# Fitting a minibinder to a Sutterella methyltransferase

This site on a Sutterella methyltransferase mixes nonpolar side chains, exposed backbone and charged groups, most of them positive. A binder has to cover the greasy parts while compensating any polar group it takes away from water.

Target sequence: MRLVGGIWRRTPLAVADLGGLRPTPERVRETVFDWLSHLFGTFEGRAALDLFAGSGALGLEAVSRGMAELDAVERDKLQARNILQTVSKLSAGDVVRVHGEDAFGFLSRTTESYDVIFIDPPFALNLQDEAIRKALPRLKAEGILYVERTGARTTEALLNELGLVRLRSTSAGQVDCELLARKASLMAGLAREEKPPKRNMRRERNKEQRE

Starting binder, 94 residues: MSRRGRRRERALRKFIRLVREQAGRFPEGTGNQMIFAVDHLEEAIEDYEDDGDEEELRDRAEKILAFFEKFEKQLPKRYRRQARRIVEALERAL

In silico complex, binder last:
């Protein structure tokens, strides 16, 4: 696994071989960061939280592309040490803070707020909905949540409950990724609704009107 | 396409050109977001050219208006008059 863009592109990342766990594909990371770049207009001065950091791929990519601050949270001590070694190798200690602790514990104690929060928990734990709820108080008003799932997207019911809108989504292999923002955010005006094929578009509108 | 639809399309394209000309007068990140917003509007116009769906074009343009309205409120005071002119130009195009 390696960083795909920015000043640290092609830097290899240490990945624990735990079997069954797969990192976010490079193609997905390229797409997501292209979207974030356009949505934010610039990464300069922005803060990121990598709530389930793993190898650090998402958070370190954000800094590689110019975000000013990163908090990377990883409860596994060996994996957190691997992130620290990468940060040292890149001379990024002024920008990156690594926290060897539980994600929900970190959220309960931090007073920081973030422009982007990456929510990519181990899929077997099914923690995405709870993580969204607990991370939302730490998201800036114009901030963006990245949420990764397997085989699913955040339900419309939960989005409506939390006052969120989906800005973008993509799928690659087993990975489903989405960017979410507050409905009150200026980002909401940049949401791109998925379009069914033109033949199906009339049927989908008719169903929605009846409901 | 209807005559009204053609007038709206032309007005929206004129608005897009205005924003692209004015974006450089804002901070770079701010100007980039403005460009991205009108790129979205241009996509909506292109979709309208393909399918003639005036309701969808209007709905997507209204979302872009909402973006510029919120954008105006968040800018430093020295940029708000320029941003307000942009909002008014889009309102007139709708």
């Amino acid at each position: 696994m390696r960083l795909v863009g920015g000043i640290w592109r092609r830097t290899p990342l240490a990945v624990a071989d735990l079997g069954g766990l797969r990192p976010t594909p490079e193609r997905v990371r390229e797409t997501v960061f292209d979207w974030l770049s356009h949505l934010f207009g610039t990464f300069e001065g922005r803060a990121a939280l990598d709530l389930f950091a793993g190898s650090g791929a998402l958070g370190l990519e954000a800094v590689s592309r110019g975000m000013a601050e990163l908090d990377a949270v990883e409860r596994d001590k060996l994996q957190a040490r691997n992130i620290l070694q990468t940060v040292s190798k890149l001379s990024a200690g002024d920008v990156v803070r690594v926290h060897g602790e539980d994600a929900f514990g970190f959220l309960s104690r931090t007073t920081e707020s973030y422009d982007v929060i990456f929510i990519d928990p181990p899929f077997a734990l099914n923690l995405q909905d709870e993580a969204i709820r607990k991370a939302l108080p730490r998201l800036k008003a114009e901030g963006i949540l990245y949420v990764e799932r397997t085989g699913a997207r955040t339900t419309e019911a939960l989005l409506n409950e939390l006052g969120l809108v989906r800005l973008r989504s993509t799928s690659a292999g087993q990975v489903d990724c989405e960017l979410l923002a507050r409905k009150a955010s200026l980002m909401a005006g940049l949401a791109r609704e998925e379009k069914p094929p033109k033949r199906n578009m009339r049927r989908e509108r008719n169903k929605e009107q009846r409901e | 396409m209807s005559r009204r639809g053609r007038r709206r399309e032309r007005a929206l394209r004129k608005f897009i050109r205005l924003v692209r000309e004015q974006a450089g007068r804002f901070p770079e990140g701010t100007g980039n977001q403005m460009i991205f917003a009108v790129d979205h509007l241009e996509e909506a116009i292109e979709d309208y050219e393909d399918d003639g769906d005036e309701e969808e074009l209007r709905d997507r343009a209204e979302k872009i208006l909402a973006f510029f309205e919120k954008f105006e409120k968040q800018l430093p005071k020295r940029y708000r008059r320029q941003a307000r002119r942009i909002v008014e130009a889009l309102e007139r195009a709708l």

All structures and effects on binding described here are computed predictions, not laboratory measurements. Each variant is built on the template, meaning the best design so far. Residues belong to the binder unless marked as the target's.

## 1. F36Y+E56D+F67V

F36, on helix 2, rests against target H38, L39 and L190. On helix 3, E56 forms a salt bridge with target K195, and F67 covers target L186 and L190. Placed in the template, these substitutions shift predicted binding favorably.

Y36 keeps the ring's contacts and adds a hydrogen bond to target R168. D56 has no stable partner, and V67 meets target G189. The added hydroxyl may explain the gain, but its effect is not isolated. All three carry forward.

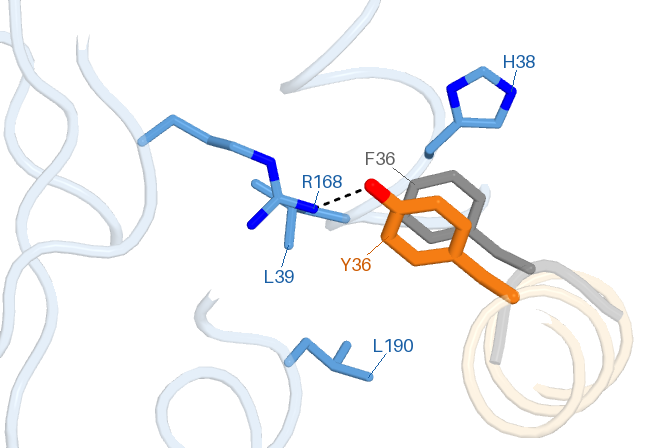
F36Y, with the old side chain gray, the new one orange, and target H38, L39, R168 and L190 blue. Only one of the repeated predictions is pictured each time, with dashes for its possible hydrogen bonds; the text counts only contacts that most of the models share.

## 2. Q33F+H40L+E43Y

On helix 2, Q33 hydrogen-bonds to the target's L39 backbone and touches target F40. H40 bonds to the target's L190 backbone, and E43 pairs with target R192. Given these substitutions, the variant is expected to fall far short of the template in binding.

No reliable binding arrangement emerges. Losing hydrogen bonds and a charge pair together is a plausible cause. The template stands.

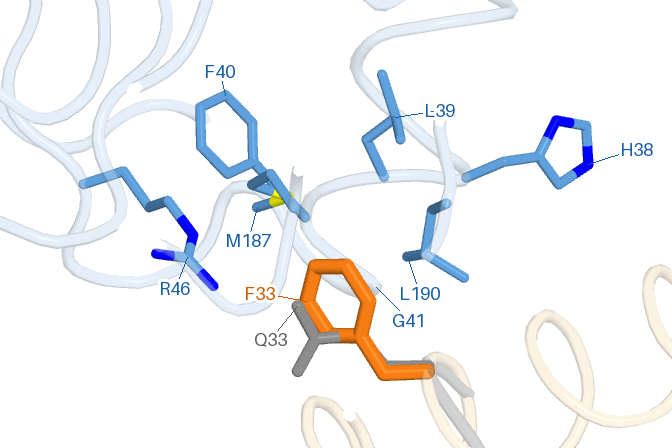
Q33F overlaid on the earlier pose, near target L39, F40 and G41.

## 3. D50F+K63R+V67Y

D50, on helix 2, has no lasting target contact. On helix 3, K63 grazes target G189 and V67 sits against it. The model says this combination greatly weakens the interface.

The binder's placement becomes uncertain. Tyrosine's hydroxyl may suit the nonpolar surroundings of position 67 poorly, though either other substitution could be responsible. None is kept.

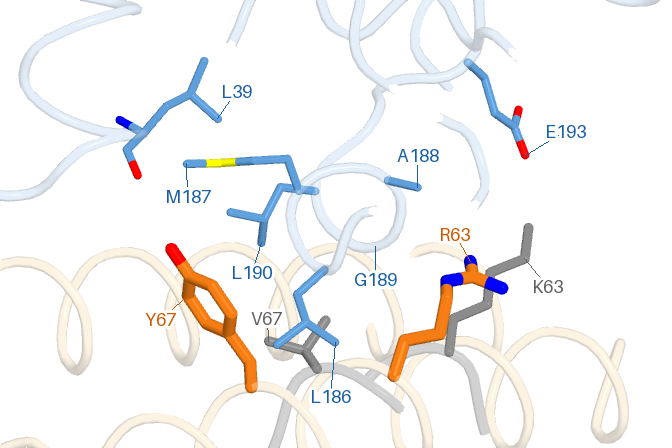
V67Y and K63R beside target L186, G189 and L190.

## 4. Q33V+V67H+Q74H

Q33 bonds to the target's L39 backbone, V67 contacts target G189, and Q74, on helix 3, hydrogen-bonds to target E142. Introduced together, the substitutions shift predicted binding sharply for the worse.

No dependable contacts can be read. Valine cannot replace glutamine's side-chain hydrogen bond, which is one possible cause among several. The template is unchanged.

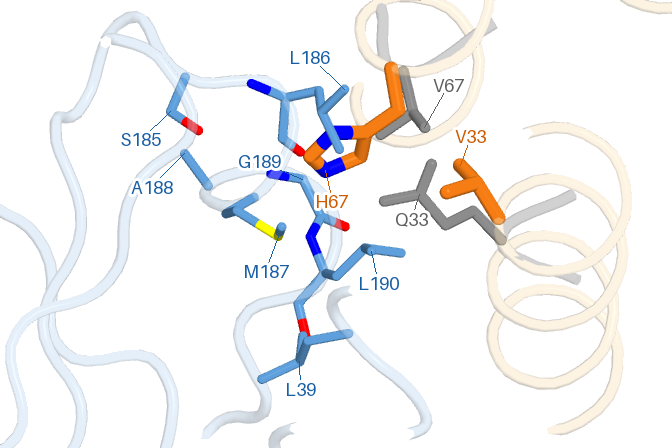
Q33V and V67H overlaid on the earlier pose, with target L39, L186 and L190.

## 5. G29A+Q33R+A37L

Along helix 2, G29 brushes target F40, G41 and T42, Q33 engages target L39 and F40, and A37 lightly touches target L190. With these substitutions, the variant is expected to bind far less well than the template.

The complex is poorly defined. Every replacement is larger, so crowding may be involved. The variant is set aside.

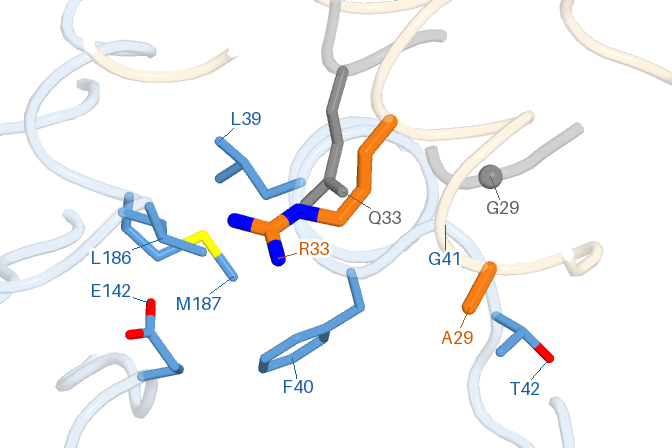
Q33R and G29A near target L39, F40, G41 and T42.

## 6. Y36P

Y36 lies against target H38, L39 and L190 and bonds to target R168. According to the model, proline severely weakens the interface.

The binder has no well-defined position. Proline removes the aromatic ring and hydroxyl and lacks the backbone NH that a helix uses, so both contacts and helix shape probably suffer. Y36 stays.

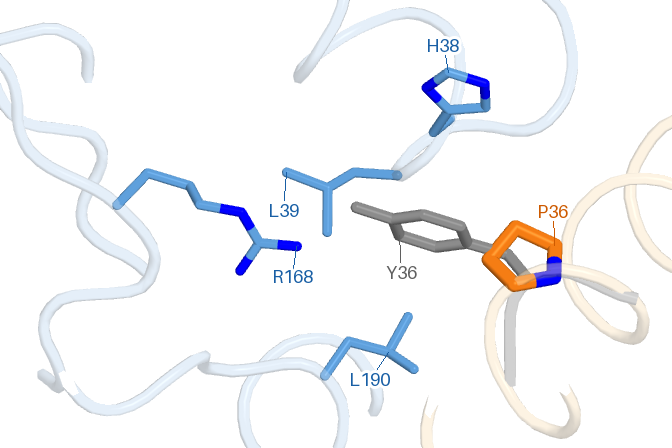
Y36P overlaid on the earlier pose, among target H38, L39, R168 and L190.

## 7. Y36G+D50Y+K63R

Y36 spans target H38, L39, R168 and L190, whereas D50 has no steady partner and K63 only skims target G189. In the template, these substitutions move predicted binding in a strongly unfavorable direction.

No trustworthy complex results. Loss of the ring would fit the proline outcome, but K63R and an aromatic residue at 50 also appeared in variant 3. All are discarded.

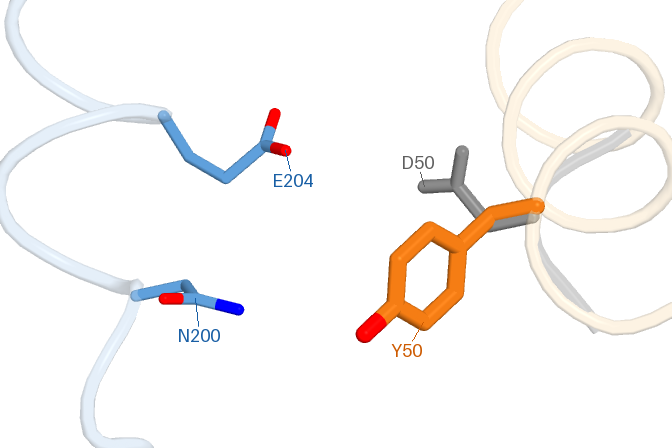
D50Y overlaid on the earlier pose, near target N200 and E204.

## 8. G29N+N32E+Q33T

G29 lightly contacts target F40 through T42, while N32 and Q33 hydrogen-bond to the target backbone at G41 and L39, respectively. Given this set, the variant is expected to trail the template in binding by a wide margin.

Its position on the target is unresolved. Glutamate lacks asparagine's donor group and threonine is shorter than glutamine, so the backbone bonds may be lost. The template holds.

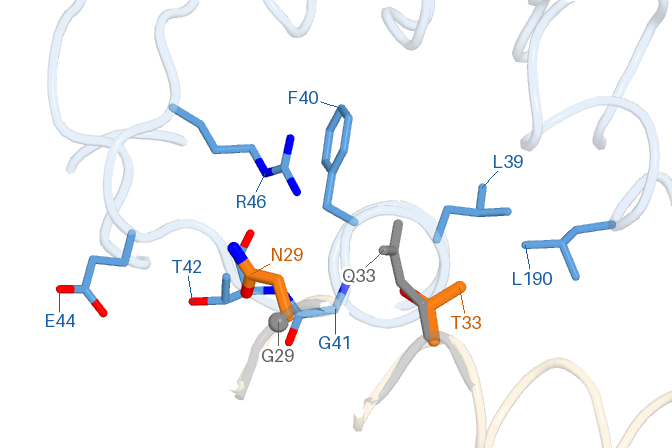
Q33T and G29N overlaid on the earlier pose, beside target L39, F40, G41 and T42.

## 9. Q33L

Q33, which bonds to the target's L39 backbone and leans on target F40, now changes alone. The model predicts a much weaker interface.

It finds no convincing placement. Leucine has similar bulk but no amide, suggesting that the hydrogen bond matters. Losing it could also account for the earlier variants that replaced Q33. Glutamine remains.

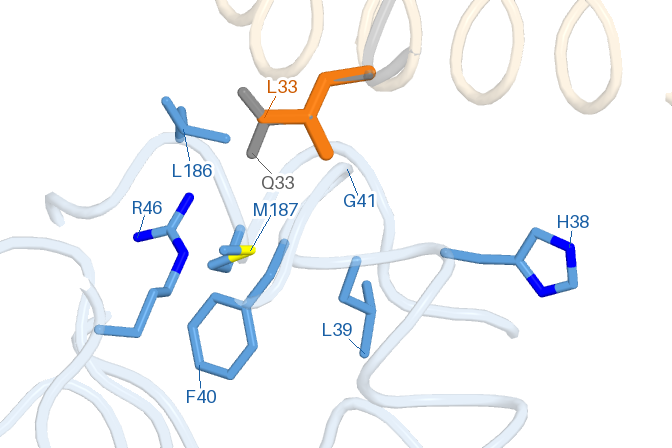
Q33L overlaid on the earlier pose, near target H38, L39 and F40.

## 10. H40D+K70L

H40 touches target L190 and bonds to its backbone. K70, on helix 3, bonds to the target's A184 backbone and lies along target L186. Placed in the template, the pair shifts modelled binding very unfavorably.

New contacts cannot be assigned. A carboxylate beside leucine may be costly, as may losing lysine's hydrogen bond, and this variant cannot separate the two. Neither substitution is retained.

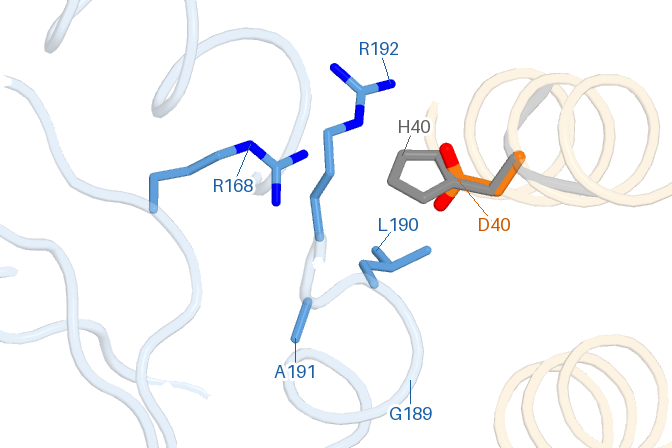
H40D overlaid on the earlier pose, with target R168, L190 and R192.

## 11. E46D+R60Q

E46, on helix 2, has no regular partner, while R60, on helix 3, holds a positive charge near target K195. Given both substitutions, the variant is expected to surpass the template in binding.

Neither new residue makes a persistent contact. Relief of charge repulsion is a reasonable explanation, although E46D may contribute. This becomes the template.

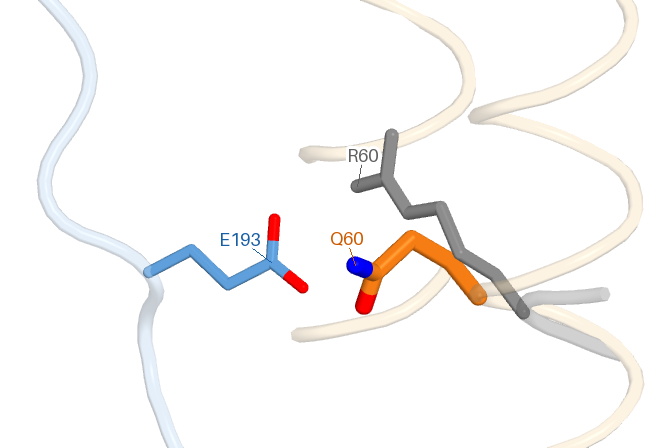
R60Q with target E193.

## 12. K63G

K63 makes only glancing contact with target G189. The model says glycine here greatly weakens the interface.

The binder is no longer placed reliably, which so small a contact does not explain. Glycine may loosen helix 3 in this particular sequence. The template keeps K63.

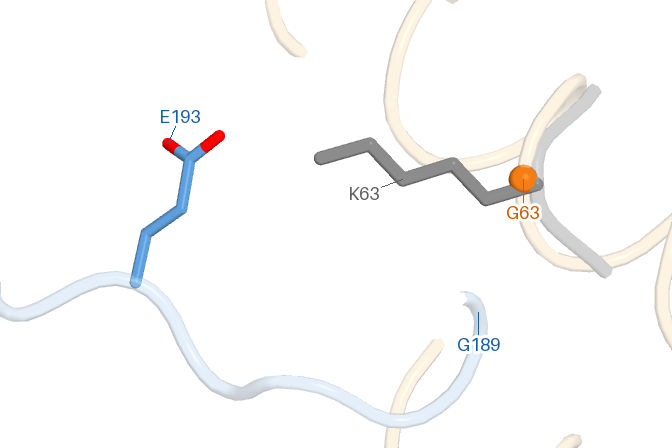
K63G near target G189 and E193.

## 13. H40V

In the current template, H40 contacts target L190 and R192 and hydrogen-bonds to the latter. Valine in its place shifts predicted binding strongly for the better.

V40 rests against target R192. E43 switches its salt bridge from target R192 to target R168, D47 pairs with target R192, and D53 pairs with target K195. K70 loses contact with target S185. The smaller side chain may let these charges settle into better pairings. H40V carries forward.

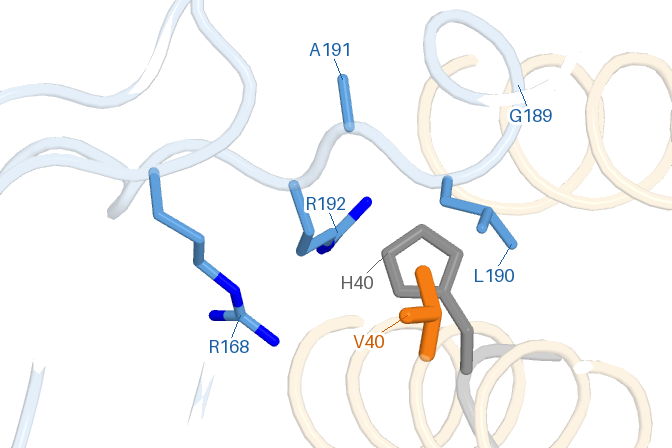
H40V among target R168, L190 and R192.

## 14. V67F

V67 now touches target L186, G189 and L190. With phenylalanine restored, the variant is expected to roughly equal the template in binding.

F67 touches the same residues. Q60 gains a bond to the target's A191 backbone, while F71 loses contact with target L186, perhaps an even trade. The template keeps V67.

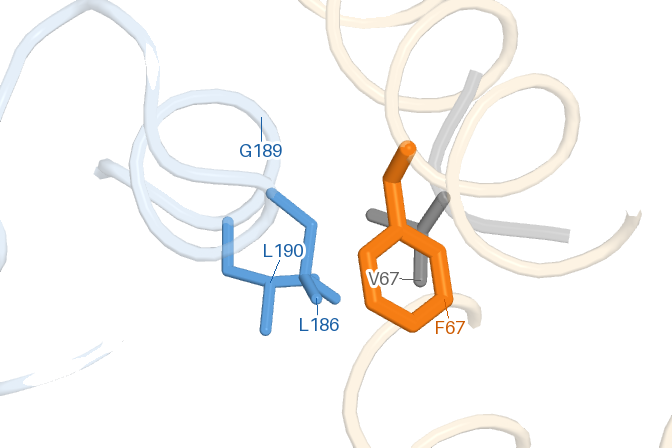
V67F against target L186, G189 and L190.

## 15. K63G+V67F+F71L

On helix 3, K63 now rests on target G189, V67 on target L186, G189 and L190, and F71 on target L186. The model says these substitutions strengthen the interface.

F67 covers target L186 and L190, while G63 and L71 only graze the target. Q60 gains bonds to the target backbone at G189 and A191, although Y36 leaves target L190 and E43 loses its bridge to target R168.

Alone, K63G was predicted to be very harmful in an earlier template and V67F to be neutral, so context appears to matter. Smaller neighbors may help the ring settle, but F71L is never tested alone. All three are kept.

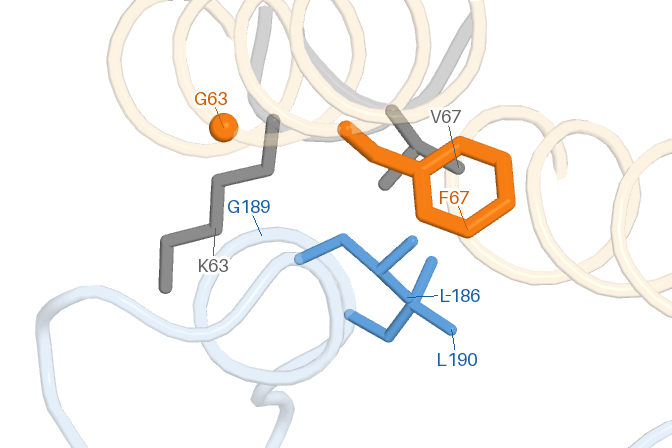
V67F and K63G beside target L186, G189 and L190.

## What the target wants

The best design is variant 15, predicted to bind far better than the start, with a confidently modelled interface. It carries F36Y+H40V+E46D+E56D+R60Q+K63G+F71L, and position 67 is phenylalanine again.

Final sequence: MSRRGRRRERALRKFIRLVREQAGRFPEGTGNQMIYAVDVLEEAIDDYEDDGDEEDLRDQAEGILAFFEKLEKQLPKRYRRQARRIVEALERAL

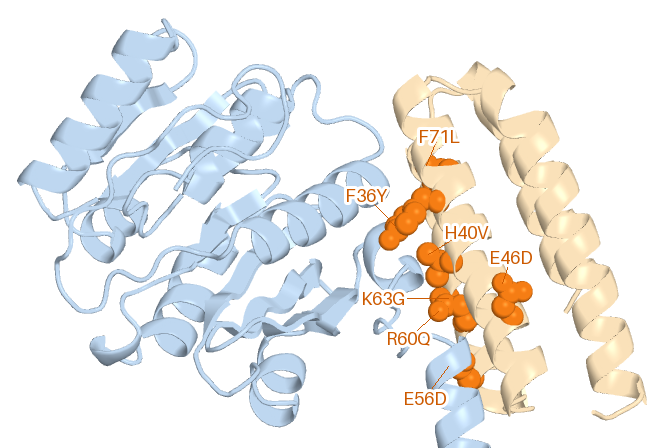
The final complex, with the target pale blue, the binder pale orange, and side chains that differ from the start as orange spheres.

On helix 2, the predictions favor amides at 32 and 33 that bond to target backbone, with the clearest evidence for Q33. They also favor an aromatic ring at 36, where tyrosine reaches target R168, and a compact valine at 40.

On helix 3, nonpolar valine or phenylalanine at 67 covers target L186 and L190. Neutral Q60 and long K70 bond to target backbone, and Q74 bonds to target E142. In the final model, acidic D47, D51 and D56 complement the positive patch formed by target R192 and K195.

The predictions argue against replacing Q33 or putting proline at 36 and, less directly, against positive charge near target K195. They support glycine at 63 only in the setting that includes V40, F67 and L71.